# Minibinder mutations against a YdhG-like domain-containing protein

The target was a YdhG-like domain-containing protein from Micrococcales.

Target sequence: MPALVLDGRPLLAVVVAKAHIGLYPFSPAALDTVRDDLAGFSSSKGTLRFSAQRPVPDDVLDRLVRARVAEIRSR

Starting binder sequence: MEEIEGFKVDIEKDKEKGEINVWVELEDGLFVELTKTPDGIIVMYAGGEEEFPHQPIEEAVVIFLFKKKGFSKSLAKKVAKAMQILLKKYEELQ

All structures and all effects of sequence changes were inferred by computation, and none was measured.

## Step 1: leucine 30 to tyrosine, alanine 46 to glycine, glutamate 49 to arginine

These mutations, in the binder's fourth strand, a loop and its sixth strand, were together predicted to be damaging. They added a hydroxyl-bearing ring, loosened the loop and reversed a charge. Neither the starting design nor the variant could be placed reliably on the target, so contacts offered no explanation. The starting design remained the incumbent.

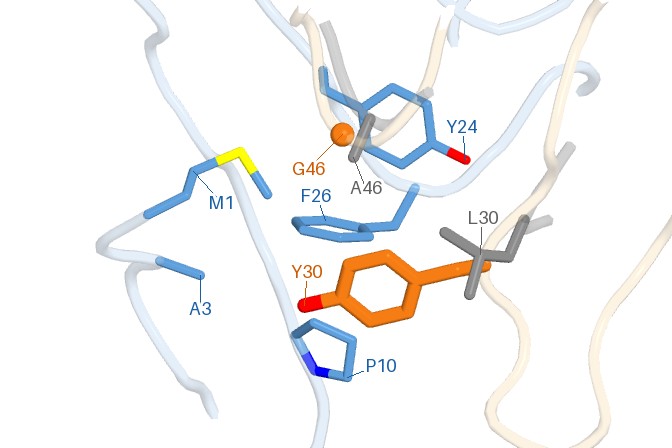
Leucine 30 to tyrosine and alanine 46 to glycine with target Pro10, Tyr24 and Phe26, old side chains in gray, new ones in orange and target residues in blue. Only one of the repeated predictions is pictured each time, with dashes for its possible hydrogen bonds; a bond that most other predictions lack is treated as absent in the text.

## Step 2: glycine 29 to arginine, phenylalanine 31 to tyrosine

A positive charge in a binder loop and a hydroxyl on the fourth strand were predicted to be tolerated, with no real gain or loss. The binding position stayed uncertain, and the incumbent was kept.

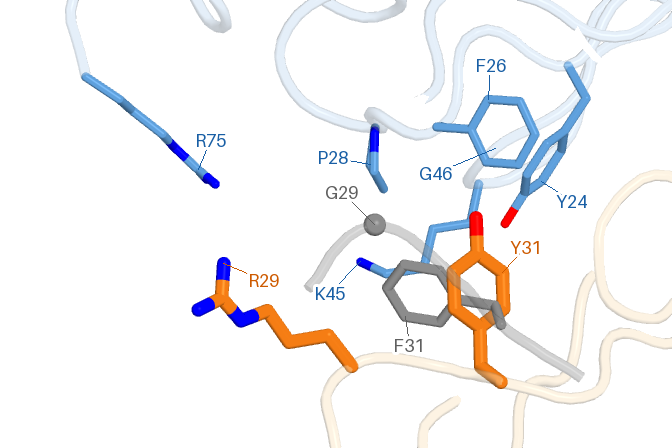
Glycine 29 to arginine and phenylalanine 31 to tyrosine with target Tyr24, Phe26 and Pro28.

## Step 3: glutamate 33 to glutamine, glutamate 49 to arginine

Neutralizing an acid on the binder's fourth strand and reversing one on its sixth was predicted to be damaging. No dependable interface emerged. Binder Arg49 had now appeared in two discarded variants, though never alone.

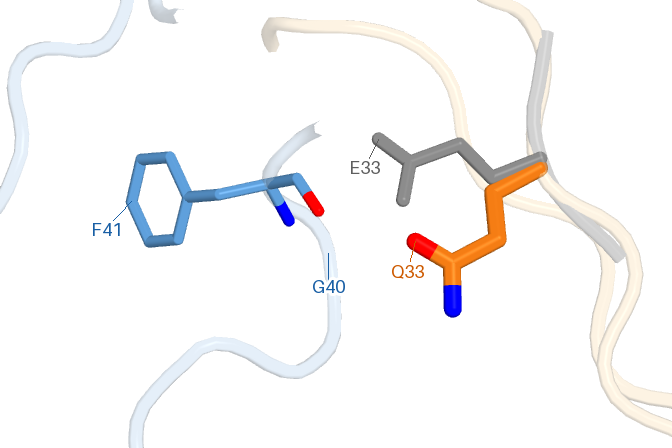
Glutamate 33 to glutamine with target Gly40 and Phe41, the old binder laid onto the new pose.

## Step 4: tryptophan 23 to serine, glutamate 33 to glutamine, alanine 46 to tyrosine

This combination was predicted to be damaging and was dropped. It removed a large ring from the binder's third strand, neutralized an acid on the fourth and put a ring in a loop. The placement was too doubtful to show which change mattered.

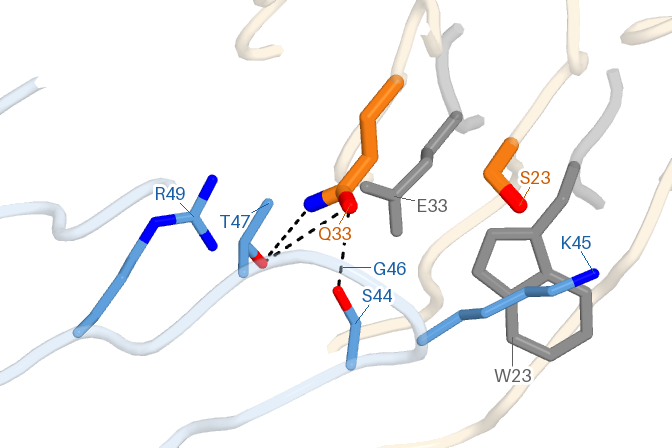
Tryptophan 23 to serine and glutamate 33 to glutamine with target Ser44, Lys45 and Thr47.

## Step 5: glycine 29 to alanine, glutamate 33 to lysine

The prediction for a less flexible binder loop paired with a charge reversal on the fourth strand was damaging. There were no trustworthy contacts to interpret. Every variant lacking binder Glu33 had so far fallen behind the incumbent, a hint that the acid was useful.

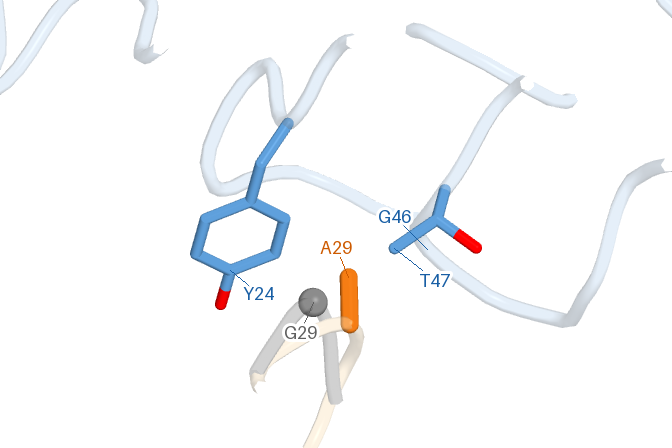
Glycine 29 to alanine with target Tyr24, Gly46 and Thr47, the old binder laid onto the new pose.

## Step 6: phenylalanine 31 to tyrosine, glycine 48 to tryptophan

These aromatic substitutions in the binder's fourth and sixth strands were predicted to be tolerated. Unlike the incumbent, the variant settled into a defined position. Binder Tyr31 formed a backbone hydrogen bond with target Tyr24 and rested against target Pro28, while binder Trp48 lay on target Met1 and Val15. Rings suit such nonpolar surfaces, but these contacts brought no clear advantage, and the pair was not carried forward.

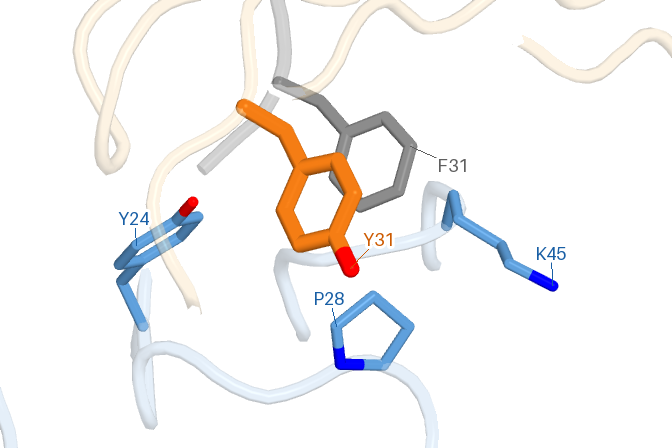
Phenylalanine 31 to tyrosine with target Tyr24, Pro28 and Lys45.

## Step 7: glutamate 33 to lysine, glutamate 49 to aspartate

Reversing the charge on the binder's fourth strand while shortening an acid on its sixth was predicted to be damaging. The arrangement on the target was unresolved. The loss fitted the earlier replacements of binder Glu33 and said little about aspartate itself. The incumbent stood.

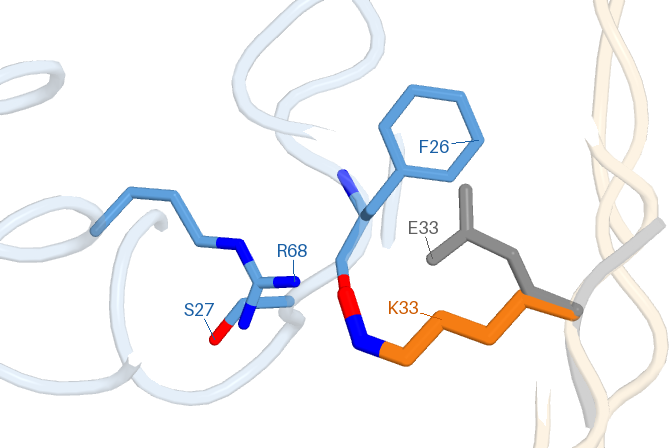
Glutamate 33 to lysine with target Phe26, Ser27 and Arg68, the old binder laid onto the new pose.

## Step 8: phenylalanine 31 to tryptophan, glycine 47 to aspartate, glutamate 49 to leucine

Together these were predicted to be damaging, and none was kept. They enlarged a ring on the binder's fourth strand, put an acid in a loop and made a sixth-strand position hydrophobic. With no credible complex, the cause remained open.

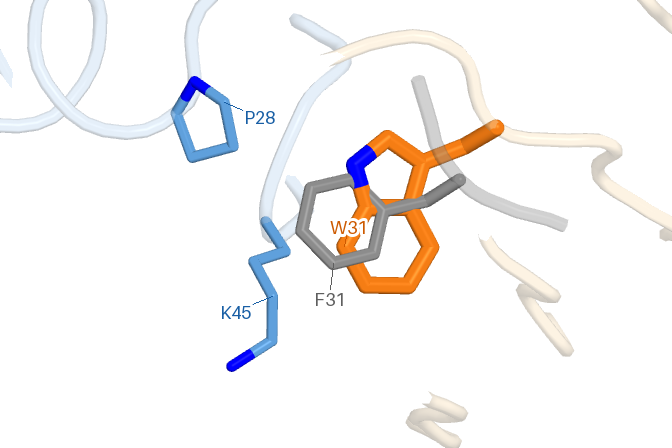
Phenylalanine 31 to tryptophan with target Pro28 and Lys45.

## Step 9: phenylalanine 31 to tyrosine, alanine 46 to arginine

The fourth-strand hydroxyl, combined with a long basic side chain in a binder loop, was predicted to be tolerated. The variant found no definite site and did not displace the incumbent.

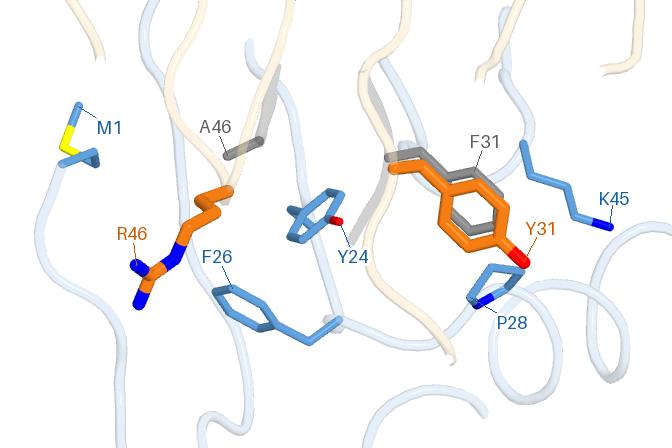
Phenylalanine 31 to tyrosine and alanine 46 to arginine with target Tyr24, Phe26 and Pro28.

## Step 10: isoleucine 11 to serine, tryptophan 23 to arginine

Making hydrophobic positions polar in the binder's second and third strands was predicted to be damaging, so the incumbent was retained. The uncertain placement gave no reason why. As in step 4, the variant had lost the ring at binder position 23 alongside another change.

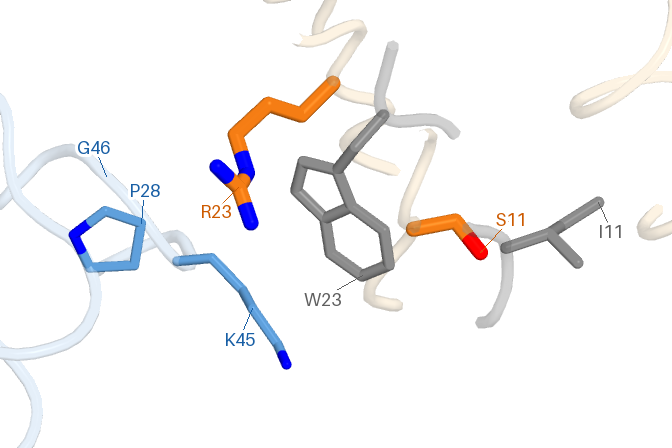
Isoleucine 11 to serine and tryptophan 23 to arginine with target Pro28, Lys45 and Gly46.

## Step 11: leucine 30 to valine, glycine 48 to asparagine

A smaller hydrophobic side chain on the binder's fourth strand and an amide on its sixth were predicted to be tolerated. The interface remained undefined, and the starting design stayed in place.

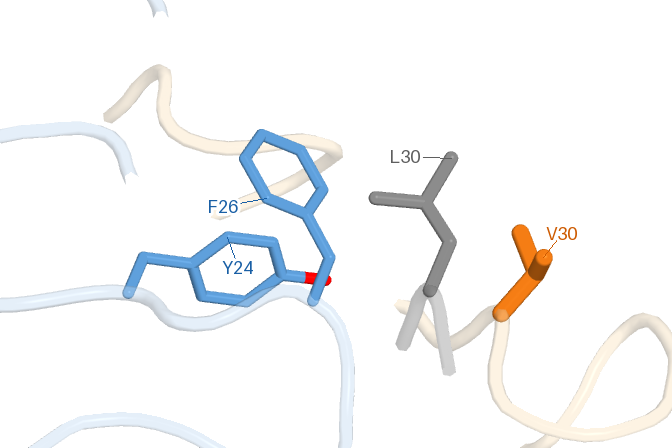
Leucine 30 to valine with target Tyr24 and Phe26.

## Step 12: glycine 29 to aspartate, alanine 46 to arginine, glutamate 49 to aspartate

These mutations, in two binder loops and the sixth strand, were predicted to be advantageous and became the new incumbent. Where the starting design had no reliable position, this one had clear contacts. Binder Asp29 formed a salt bridge with Arg68 in a target helix and lay against target Phe26, as did binder Arg46. Binder Asp49 hydrogen-bonded to target His20 and paired with Arg49 on a target strand.

Acids facing target arginines plausibly helped fix the orientation. Binder Arg46 and Asp49 had each appeared before without a gain, but in different company, so no single mutation could take the credit.

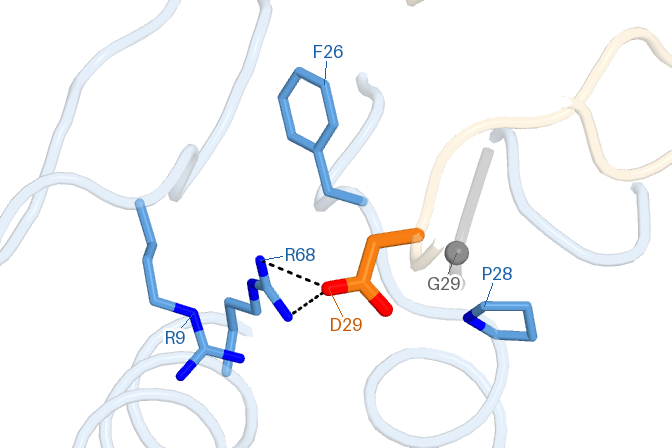
Glycine 29 to aspartate with target Arg9, Phe26, Pro28 and Arg68.

## Step 13: asparagine 21 to aspartate, aspartate 29 to glycine, arginine 46 to alanine

Adding an acid to the binder's third strand while reverting both loop positions was predicted to be damaging. In the incumbent, binder Asn21 touched target Ser44, binder Asp29 paired with target Arg68, and both loop residues covered target Phe26. The variant could no longer be placed with confidence and was discarded. Losing the loop side chains was a likely cause, although the new acid may have contributed.

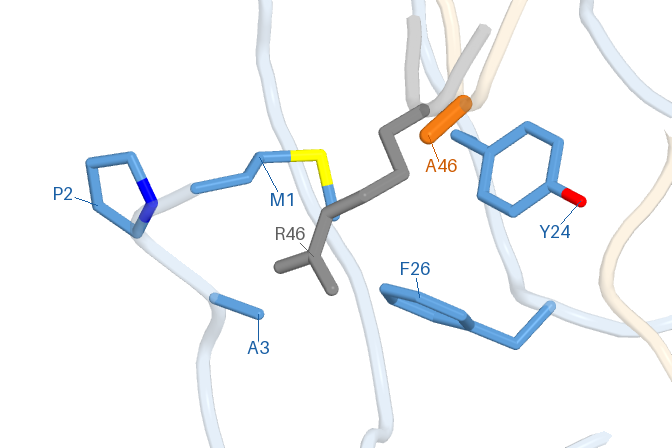
Arginine 46 to alanine with target Tyr24 and Phe26.

## Step 14: lysine 17 to methionine, phenylalanine 31 to tryptophan

This loop and fourth-strand pair was predicted to be damaging, leaving the incumbent unchanged. Binder Lys17 had hydrogen-bonded to the backbone of target Phe41, which a methionine side chain is ill suited to do. Binder Phe31 had made a backbone hydrogen bond with target Tyr24 and leaned on target Pro28. The variant had no settled position. Tryptophan may have been too bulky here, consistent with step 8, but it was never tested alone.

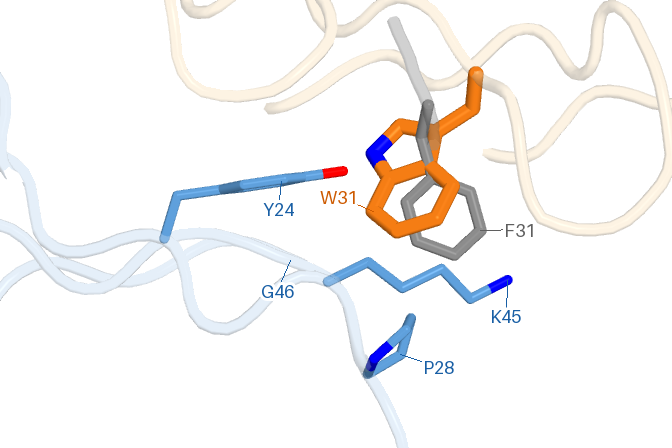
Phenylalanine 31 to tryptophan with target Tyr24, Pro28, Lys45 and Gly46.

## Step 15: tryptophan 23 to tyrosine, methionine 44 to alanine

Smaller side chains on the binder's third and fifth strands were predicted to be strongly advantageous, and the variant became the incumbent. Binder Trp23 had rested on target Lys45. Tyrosine kept that contact, reached target Ser44 and hydrogen-bonded to the backbone of target Lys45. Binder Met44 had pressed against target Ser44 and Thr47, whereas alanine only grazed the latter. Less bulk and a well-placed hydroxyl may have suited this polar target loop.

The binder also shifted. Its Glu16 met target Leu38, and its Glu16 and Lys17 hydrogen-bonded to the backbone of target Gly40. Meanwhile, binder Asp29 lost its salt bridge to target Arg68, binder Phe31 its backbone bond to target Tyr24, and binder Glu33 its bond to the target Lys45 backbone. The gain could not be assigned to any one contact or mutation.

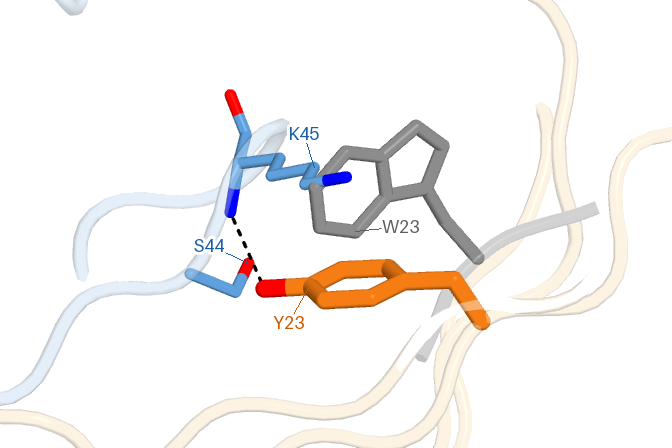
Tryptophan 23 to tyrosine with target Ser44 and Lys45.

## Step 16: phenylalanine 31 to tyrosine, glycine 48 to histidine

For these changes to the binder's fourth and sixth strands, the prediction was strongly advantageous, and both were carried forward. Binder Phe31 had lain against target Pro28, Lys45 and Gly46. Tyrosine nestled among target Tyr24, Phe26, Pro28 and Gly46, restored the backbone bond to target Tyr24, and hydrogen-bonded to the backbones of target Phe26 and Gly46. Binder His48 sat on target Val15, which glycine had only brushed.

The binder moved again. Its Tyr23 reached target Pro28, and its Asp29 formed salt bridges with target Arg9 and Arg68. Binder Glu16 left target Leu38 and Ala39, and binder Lys17 released target Gly40.

A ring with a hydroxyl seemed well matched to a site offering both nonpolar surface and backbone partners. Yet binder Tyr31 had been merely tolerated in steps 2, 6 and 9, so any benefit probably depended on histidine or the intervening mutations.

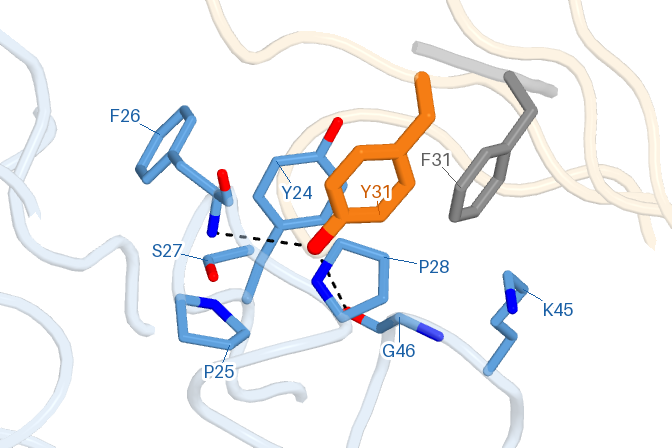
Phenylalanine 31 to tyrosine with target Tyr24, Phe26, Pro28 and Gly46.

## Step 17: tyrosine 31 to isoleucine, tyrosine 45 to histidine

Replacing these tyrosines on the binder's fourth and fifth strands was predicted to be severely damaging. The variant lost its defined placement and was dropped. Binder Tyr45 had made only glancing contact with target Tyr24, whereas binder Tyr31 was central to the interface. Isoleucine has neither ring nor hydroxyl, making that mutation the likelier cause.

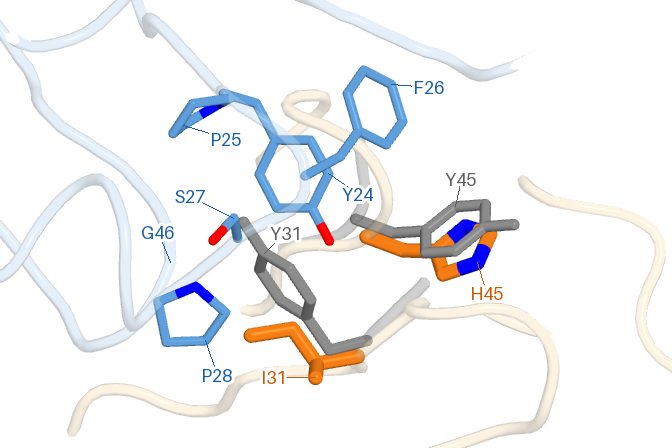
Tyrosine 31 to isoleucine and tyrosine 45 to histidine with target Tyr24, Phe26, Pro28 and Gly46.

## Step 18: aspartate 29 to glutamate, tyrosine 31 to phenylalanine

Lengthening the binder's loop acid and removing the nearby strand hydroxyl was predicted to be severely damaging. Binder Glu29 lay on target Pro28 instead of pairing with target Arg9 and Arg68. Binder Phe31 touched only target Lys45, with none of tyrosine's hydrogen bonds.

As the binder shifted, its Tyr23 traded target Pro28 for Ser44, and its Glu51 met target Lys18. Binder Leu30 left target Phe26, and binder Glu33 left target Gly46. The acid's length, the hydroxyl or both evidently mattered, and the incumbent was kept.

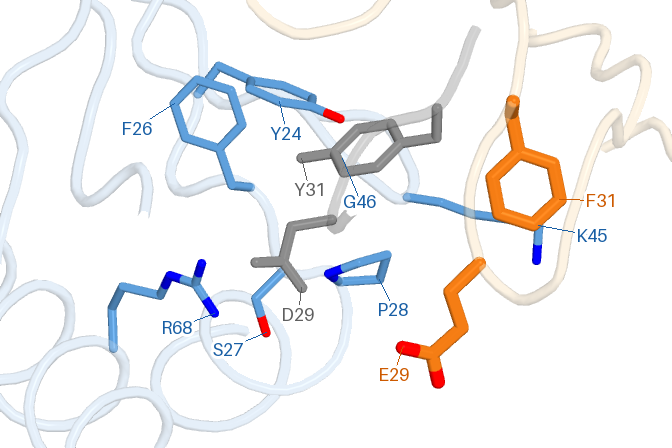
Aspartate 29 to glutamate and tyrosine 31 to phenylalanine with target Tyr24, Pro28, Lys45 and Arg68.

## Step 19: aspartate 29 to tryptophan, glycine 47 to isoleucine

Large hydrophobic residues in these two binder loops were predicted to be severely damaging, and no reliable complex remained. Tryptophan could not replace binder Asp29's salt bridges to target Arg9 and Arg68. Binder Gly47 had skimmed target Val15, Gly22 and Tyr24, where isoleucine may not have fitted. Neither mutation was kept.

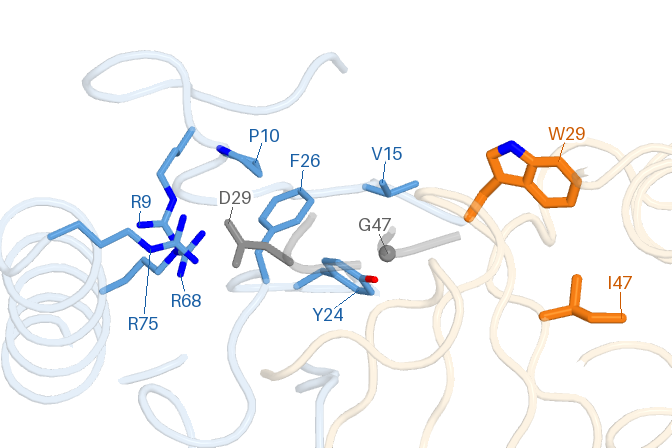
Aspartate 29 to tryptophan and glycine 47 to isoleucine with target Arg9, Val15, Tyr24 and Arg68, the variant laid onto the earlier design's pose.

## Overall best design

The best design was the incumbent from step 16, which combined the mutations of steps 12, 15 and 16. It was predicted to be far better than the start and had a confidently modelled interface.

Final binder sequence: MEEIEGFKVDIEKDKEKGEINVYVELEDDLYVELTKTPDGIIVAYRGHDEEFPHQPIEEAVVIFLFKKKGFSKSLAKKVAKAMQILLKKYEELQ

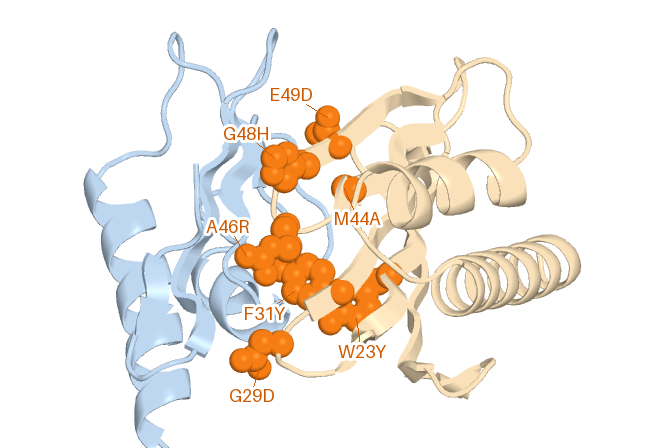
The whole final complex, with the target in pale blue, the binder in pale orange and side chains that differ from the start as orange spheres.

## What the predictions favored

The predictions favored tyrosine at binder position 31, packing among target Tyr24, Phe26, Pro28 and Gly46 and hydrogen-bonding to the target backbone. Around it, binder Leu30 covered target Phe26, binder Arg46 lay on target Tyr24 and Phe26, and binder His48 met target Val15. Tyrosine at binder position 23, against target Pro28 and Lys45, was favored together with a small alanine at 44.

Acids supplied the charged and polar contacts. Binder Asp29 paired with target Arg9 and Arg68, binder Asp49 engaged target His20 and Arg49, and binder Asp10 paired with target Lys45. Binder Glu33 hydrogen-bonded to target Ser44, Thr47 and the Gly46 backbone.

Because mutations always came in groups, the warnings applied to combinations. The predictions disfavored variants that removed the acid at binder position 33 or 49, lost the ring at 23, or replaced glycine at 47. Once the interface had formed, they also disfavored those that exchanged the binder's Tyr31 or its short acid at 29, even for close chemical relatives.